# Editing a minibinder against a conserved protein from Actinomycetes

The target is a conserved protein from Actinomycetes.

Target sequence: MAKIETVYPRLVVSDGAAAIGFYVKALGAEERCRYTDNDGRIVHSEVVIGGVTVAVKDADGTDPSPDNVNGTPVILALYTDDAKAVADRMMEHGATVIFPVRDQFYGERAGRLADPFGHVWMVAQKSGDLSPDEIQRTLTG

Starting binder sequence: SKYALYQLEQFLDGVSYNLEQKTEEELERDREKIVEKFRKQARRIFGESRRERRRILRKISREEIEEAVRKFFEEITSPKAKEIYERIVEELLQ

Co-folded model of the target and the binder:
């Protein structure tokens, strides 16, 4: 059986250089590589966030950004030891709040933010230790 | 249900939080743009049609809805922000 070695998201944005800058400054991402075409557009780049690769590229005729399609069906789940601090830092660098960080019924502190490029992040930390069965009962109770 | 109440509270919390971040001047200048933004968000969460929205909101008791609305209303300090919040809530609950 063929082995899958990794899976990671490739985020399409309207301004790849600005997006890399945002992820570095707001999320502590480490830029690993960046490749540009003759017009300076990012055709591919990689940052590392929490040990995970996140690719960034400029939108083109094949690959639309959230702005091109007025939204995104993907939520990037970011876990941290201090969700409020991360959300605050994202806001300082231009992210907007969908809802602020709060204690949630499923045992996490979490908020939802859109980055300046329209990608959506759940920013979370564990605040309790509910089992899957306890969470399911809470949803239906 | 708990999930429907969670969806309502997340929406209202987001509305009140974002309104509280704005100055009176920004609220006056951008009033209709702000209302339209949250109207679109409400439609994504609760459904594009009135029937769809009522189906979800019916899963929440009247008392729970009123309590949630009041809870997040009271986190707003600006009179203009309170007015916009009330308009967004009224449109949601119709």
């Amino acid at each position: 059986m063929a082995k899958i070695e990794t899976v990671y998201p490739r985020l399409v944005v309207s301004d790849g250089a600005a997006a890399i800058g945002f992820y570095v400054k707001a999320l502590g991402a480490e830029e690993r590589c960046r490749y540009t075409d003759n017009d300076g557009r990012i055709v591919h780049s990689e940052v590392v966030i929490g040990g995970v690769t996140v690719a960034v590229k400029d939108a083109d005729g094949t690959d639309p950004s959230p702005d091109n399609v007025n939204g995104t069906p993907v939520i990037l789940a970011l876990y941290t030891d201090d969700a409020k601090a991360v959300a605050d830092r994202m806001m300082e660098h231009g992210a907007t709040v969908i809802f602020p960080v709060r204690d949630q019924f499923y045992g996490e502190r979490a908020g939802r933010l859109a980055d300046p490029f329209g990608h959506v992040w759940m920013v979370a930390q564990k605040s309790g230790d509910l089992s899957p069965d306890e969470i399911q009962r809470t949803l239906t109770g | 249900s708990k999930y429907a109440l969670y969806q309502l509270e997340q929406f209202l919390d987001g509305v009140s939080y974002n309104l509280e971040q704005k100055t009176e001047e920004e609220l006056e200048r951008d009033r209709e743009k702000i209302v339209e933004k949250f109207r679109k968000q409400a439609r994504r969460i609760f459904g594009e049609s009135r029937r769809e929205r009522r189906r979800i909101l019916r899963k929440i008791s009247r008392e729970e809805i009123e309590e949630a609305v009041r809870k997040f209303f009271e986190e707003i300090t600006s009179p203009k922000a309170k007015e916009i919040y009330e308009r967004i809530v009224e449109e949601l609950l119709q």

All structures and binding outcomes here are computed predictions rather than measurements.

## Trial 1

In the binder's first helix, D13 rests on target P100 and forms a salt bridge with R102, G14 grazes target I98, F99 and P100, and N18 hydrogen-bonds to the target's V97 backbone. Is D13E/G14Y/N18M likely to hurt the interaction?

Yes, it likely hurts it badly, and no reliable complex emerges. Tyrosine may not fit where glycine sat, and methionine cannot replace asparagine's hydrogen bond, but the effects cannot be separated.

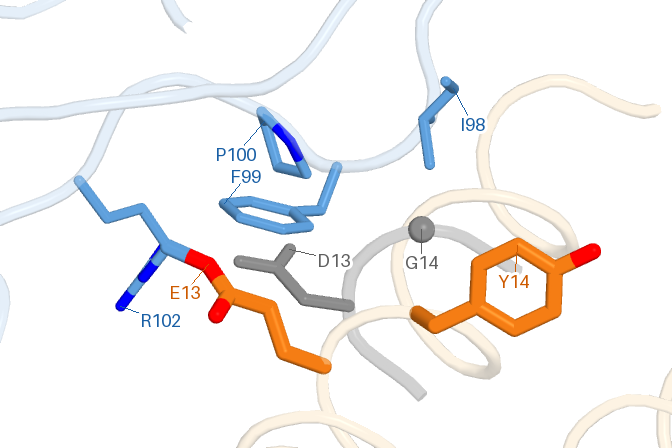
D13E and G14Y near target I98, F99, P100 and R102, with old side chains gray, new ones orange and target residues blue. Each close-up shows one of several predicted models, with close polar atoms joined by dashes; the text goes by what most predictions agree on, which may be fewer bonds.

## Trial 2

Near G14, binder Y17 lies against target V97 and P100, while E75, in helix 4, pairs with target R102. Should G14R/Y17L/E75P be considered a gain-of-binding variant?

No, it is predicted to lose binding heavily, with no dependable placement on the target. Crowding at position 14, a lost ring and a helix-disrupting proline could each contribute.

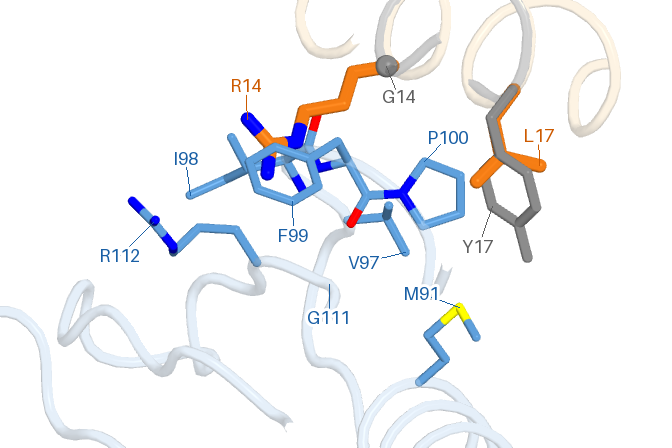
Y17L and G14R, laid onto the earlier design's pose, near target M91, V97, I98, F99 and P100.

## Trial 3

Binder Q10 touches target F99 and hydrogen-bonds to Q104, whereas R44, in helix 2, has no lasting contact. Does Q10M/R44L reduce predicted binding?

No, predicted binding holds, and the starting design remains the current lead. M10 keeps the F99 contact without the hydrogen bond, suggesting that bond is dispensable, and L44 stays unengaged.

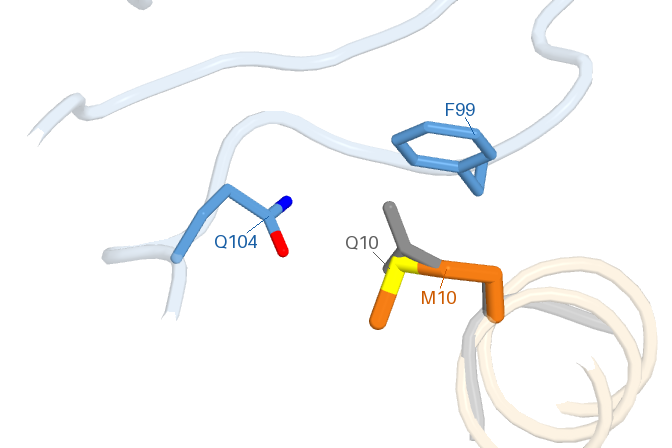
Q10M beside target F99 and Q104.

## Trial 4

D13W alone replaces the binder aspartate that meets target P100 and R102. Can it be regarded as beneficial for engaging the target?

No, it is predicted to be highly detrimental, and the binder finds no convincing position. Tryptophan removes the charge that complements R102 and is probably too bulky for this spot.

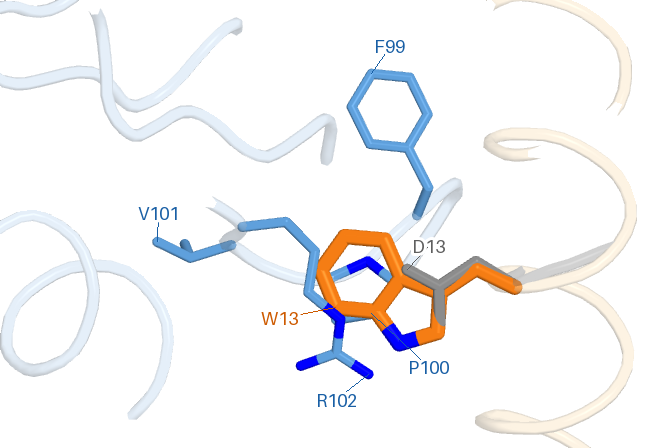
D13W, laid onto the earlier design's pose, near target F99, P100, V101 and R102.

## Trial 5

Binder Y17 covers target V97 and P100, Q41 in helix 2 only brushes target I98, and R87 in helix 5 has no stable contact. Suppose we introduce Y17F/Q41F/R87K: what happens to predicted binding?

Predicted binding increases, and this becomes the current lead. F17 adds target M91 to its contacts, F41 settles against target T96 and I98, and K87 remains unengaged. Binder Y6 also gains a hydrogen bond to target Q104 while leaving Y106. Both phenylalanines plausibly suit this largely nonpolar surface, though neither can take sole credit.

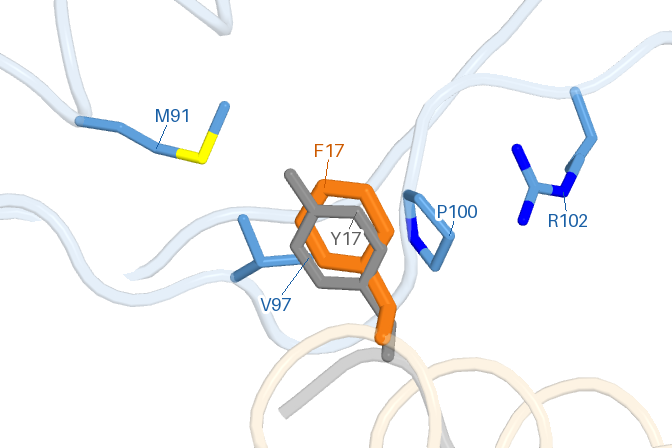
Y17F among target M91, V97, P100 and R102.

## Trial 6

Binder Y6 meets target Q104 and F105, N18 bonds to the target's V97 backbone, and F41 covers target T96 and I98. Does Y6H/N18D/F41Y give better predicted affinity than the current lead has?

No, predicted affinity is poorer. H6 retains the Q104 hydrogen bond and F105 contact, but D18 disengages and Y41 keeps only I98. Aspartate lacks asparagine's hydrogen-bond donor, which may explain part of the decline.

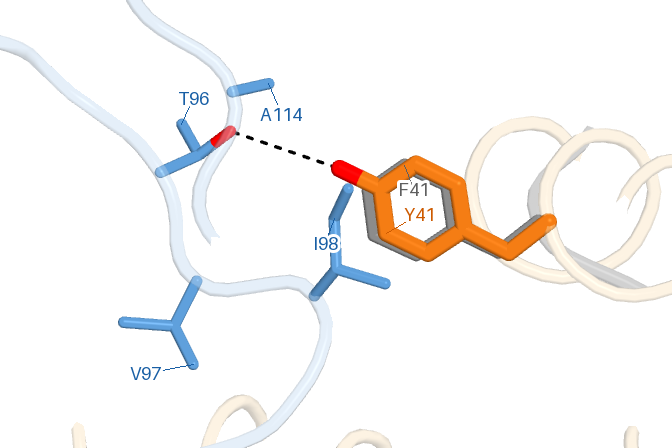
F41Y near target T96, V97, I98 and A114.

## Trial 7

N18K changes only the binder residue that hydrogen-bonds to the target's V97 backbone. Is it likely to hurt the interaction?

Yes, it likely does severe harm, leaving no trustworthy model of the complex. Lysine can donate hydrogen bonds, but its long, charged side chain probably cannot reproduce the short amide's geometry.

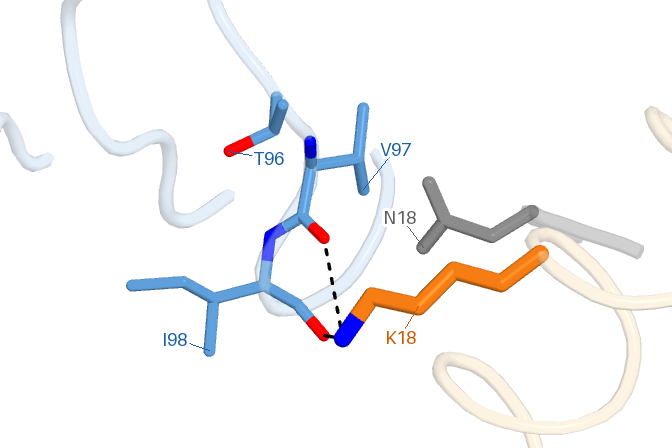
N18K beside target T96, V97 and I98.

## Trial 8

Binder F17 spans target M91, V97 and P100. Should F17L count as a gain-of-binding variant?

No, it is predicted to lose binding. L17 still touches V97 and P100 but no longer reaches M91. Both side chains are hydrophobic, so the ring's reach and shape probably make the difference.

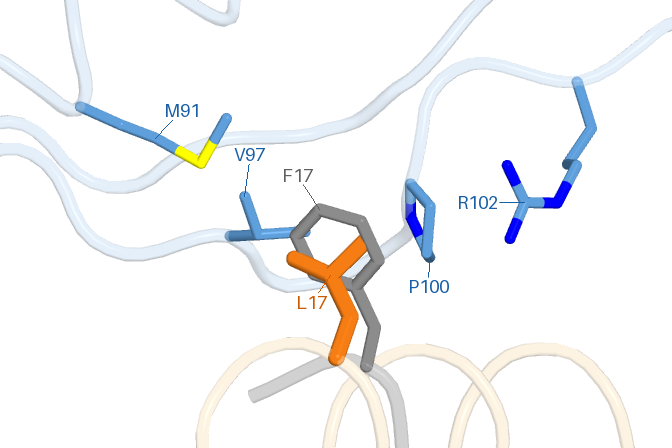
F17L near target M91, V97, P100 and R102.

## Trial 9

Binder K2 now touches target G141, F17 occupies the patch around target V97, and N18 bonds to that residue's backbone. Does K2L/F17N/N18R reduce predicted binding?

Yes, it reduces predicted binding sharply, and no credible arrangement appears. A polar residue on a greasy patch and another long cation at position 18 are both plausible causes.

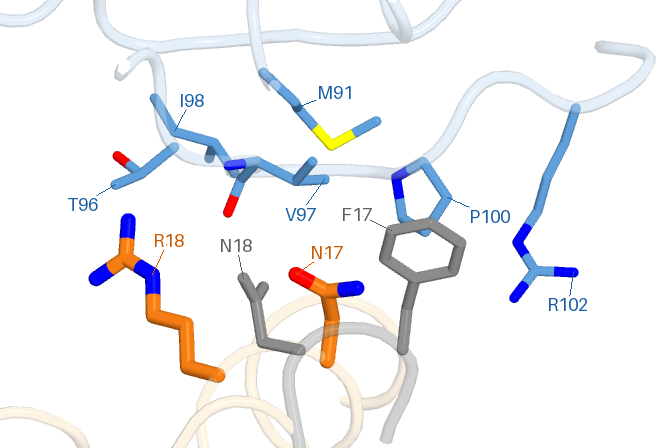
F17N and N18R near target M91, T96, V97, I98 and P100.

## Trial 10

Binder Y6 leans on target Q104 and F105 and hydrogen-bonds to Q104, while R62, in helix 4, makes no consistent contact. Can Y6W/R62E be regarded as beneficial?

Yes, it is predicted to be strongly beneficial and becomes the current lead. W6 preserves the hydrogen bond and F105 contact and also reaches target F99. Elsewhere, binder R44 meets target V120, and binder K2 shifts from target G141 to T138. The broader indole probably fits between the phenylalanines better, although E62, still unengaged, may help indirectly.

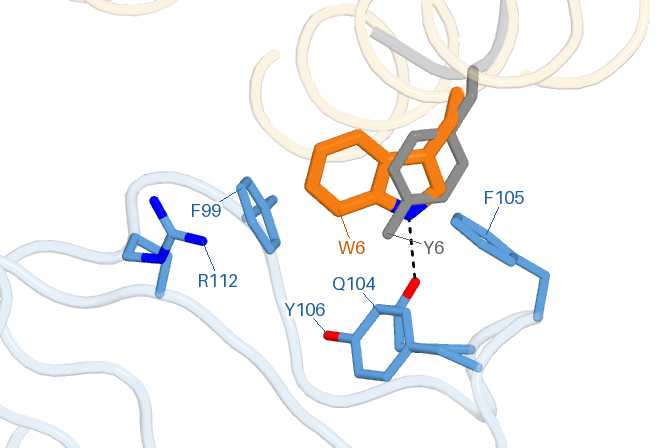
Y6W among target F99, Q104, F105, Y106 and R112.

## Trial 11

Binder F17 still contacts target M91, V97 and P100, next to N18's bond with the V97 backbone. If we introduce F17M/N18Y, what happens to predicted binding?

Predicted binding decreases steeply, and the binder's placement becomes uncertain. Losing the compact amide could be enough, judging by N18K, but losing the ring may add to it.

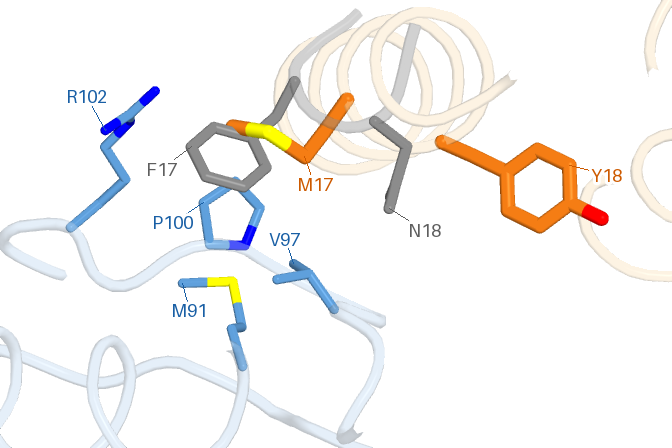
F17M and N18Y near target M91, V97, P100 and R102.

## Trial 12

Binder K2 lies by target F105, T138 and L139, D13 pairs with target R102, and F17 covers target M91, V97 and P100. Does K2N/D13S/F17L give better predicted affinity than the current lead has?

No, predicted affinity is far poorer, with no reliable bound structure. F17L was already unfavorable alone, and serine's inability to form the salt bridge probably compounds the loss.

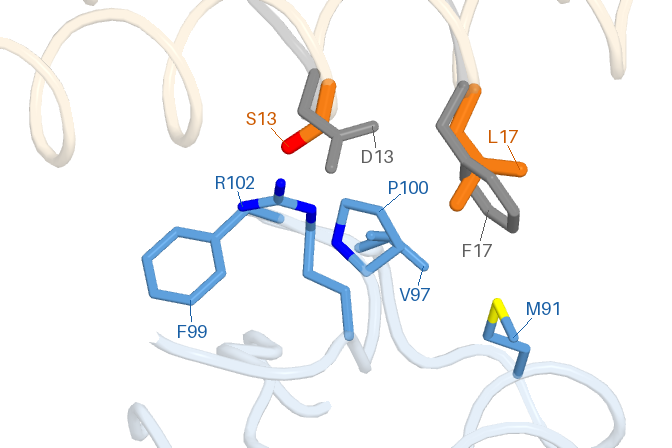
F17L and D13S near target M91, V97, F99, P100 and R102.

## Trial 13

Binder W6 engages target F99, Q104 and F105, and D13 pairs with target R102. Binder R44 now hydrogen-bonds to the target's T72 backbone and touches V120, close to the like-charged R112. Is W6F/D13L/R44M likely to hurt the interaction?

Yes, it likely hurts it greatly. F6 keeps only F105, L13 touches P100 and R102 without a salt bridge, and M44 keeps only V120. Nonpolar contact apparently cannot replace the polar links given up at all these positions.

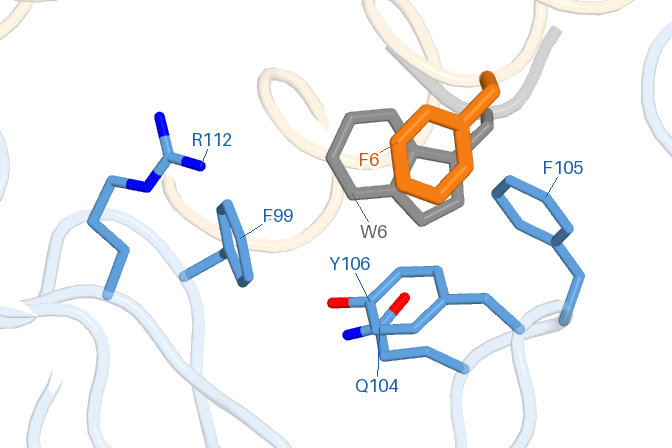
W6F near target F99, Q104, F105, Y106 and R112.

## Trial 14

Binder F17 sits on target M91, V97 and P100, and F41 on target V97 and I98. Should F17M/F41H be considered a gain-of-binding variant?

No, it is predicted to lose much of its binding. M17 touches the same residues as before, H41 keeps only I98, and binder W6 slips off target F99. These changes only partly explain so large a drop; polar histidine and flexible methionine may fit less snugly than phenylalanine.

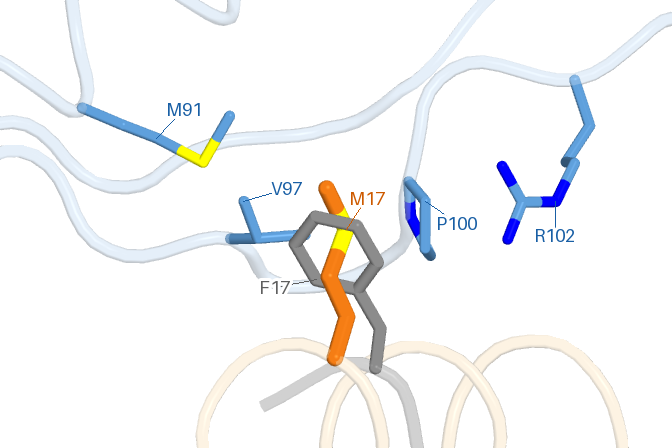
F17M near target M91, V97, P100 and R102.

## Trial 15

Binder Q10 rests against target F99, and F41 against target V97 and I98. Does Q10S/F41V reduce predicted binding?

Yes, it reduces predicted binding. S10 still touches F99, but V41 scarcely reaches I98 and loses V97. Valine is probably too short here, although serine may share the blame.

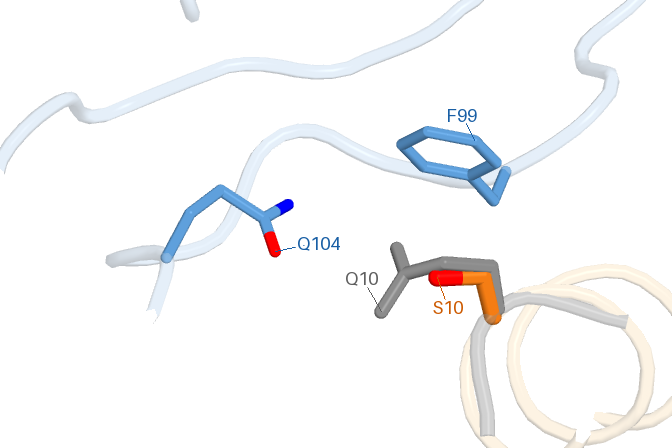
Q10S beside target F99 and Q104.

## Trial 16

Binder K37, in helix 2, makes only glancing contact with target T96. Can K37L be regarded as beneficial?

Yes, it is predicted to be beneficial and becomes the current lead. L37 sits against T96, one helical turn from binder F41. Leucine probably offers threonine's methyl group a steadier nonpolar partner than flexible, charged lysine does.

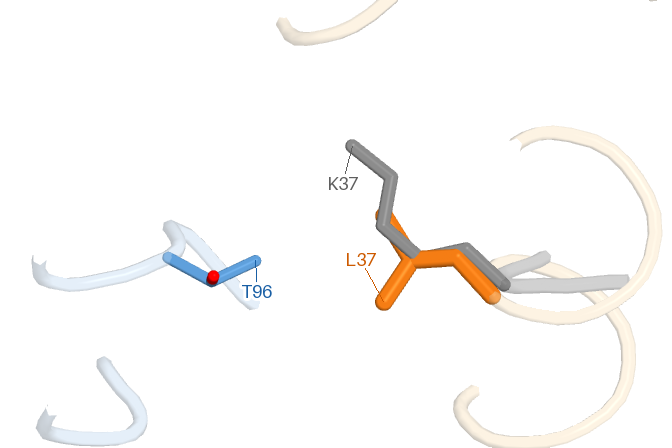
K37L beside target T96.

## Trial 17

Binder D13 still touches target P100 and forms its salt bridge with R102. Suppose we introduce D13Q: what happens to predicted binding?

Predicted binding decreases greatly. Q13 keeps P100 and hydrogen-bonds to R102, but binder K71 now lies near that like-charged arginine, and binder R44 loses target T72 and V120. A neutral hydrogen bond seems a poor substitute for aspartate's charge.

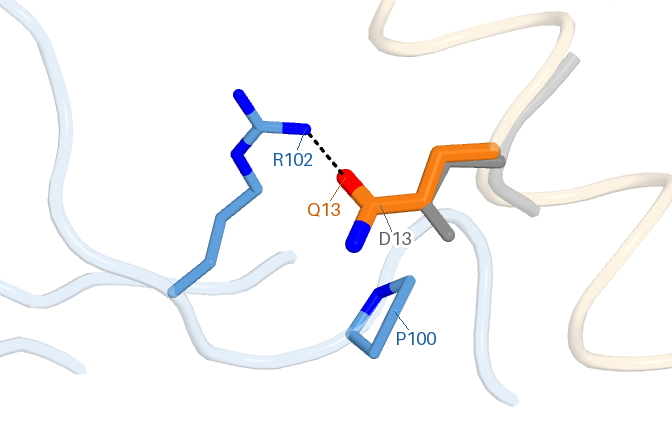
D13Q beside target P100 and R102.

## What this target wants

The best design comes from trial 16 and carries Y6W/Y17F/K37L/Q41F/R62E/R87K. It is predicted to bind far better than the starting design, through a confidently modelled interface.

Final binder sequence: SKYALWQLEQFLDGVSFNLEQKTEEELERDREKIVELFRKFARRIFGESRRERRRILRKISEEEIEEAVRKFFEEITSPKAKEIYEKIVEELLQ

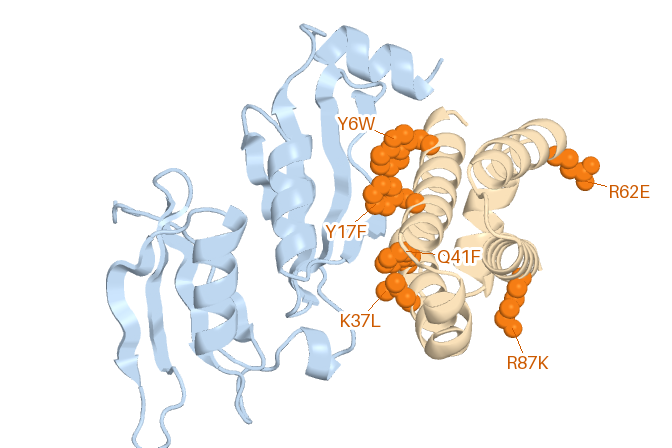
The final complex, with the target pale blue, the binder pale orange and side chains that differ from the start as orange spheres.

The predictions favor hydrophobic coverage of the target's surface around T96 to F105. On the binder's first helix, that means tryptophan at 6, reaching target F99, Q104 and F105, and phenylalanine at 17, spanning target M91, V97 and P100. On the second helix, it means leucine at 37 against target T96 and phenylalanine at 41 over target T96, V97 and I98.

They also favor keeping two short polar side chains: binder D13 for its salt bridge with target R102, and binder N18 for its hydrogen bond to the target's V97 backbone. Binder R44 adds contacts with target T72 and V120, though its contribution is never isolated, and position 10 appears more tolerant.

The predictions argue against neutralizing D13, replacing N18 or trading the large rings at 6, 17 and 41 for smaller or more polar groups. Bulk at binder G14 also looks risky, though the evidence there, as at 6 and 41, comes only from combined edits.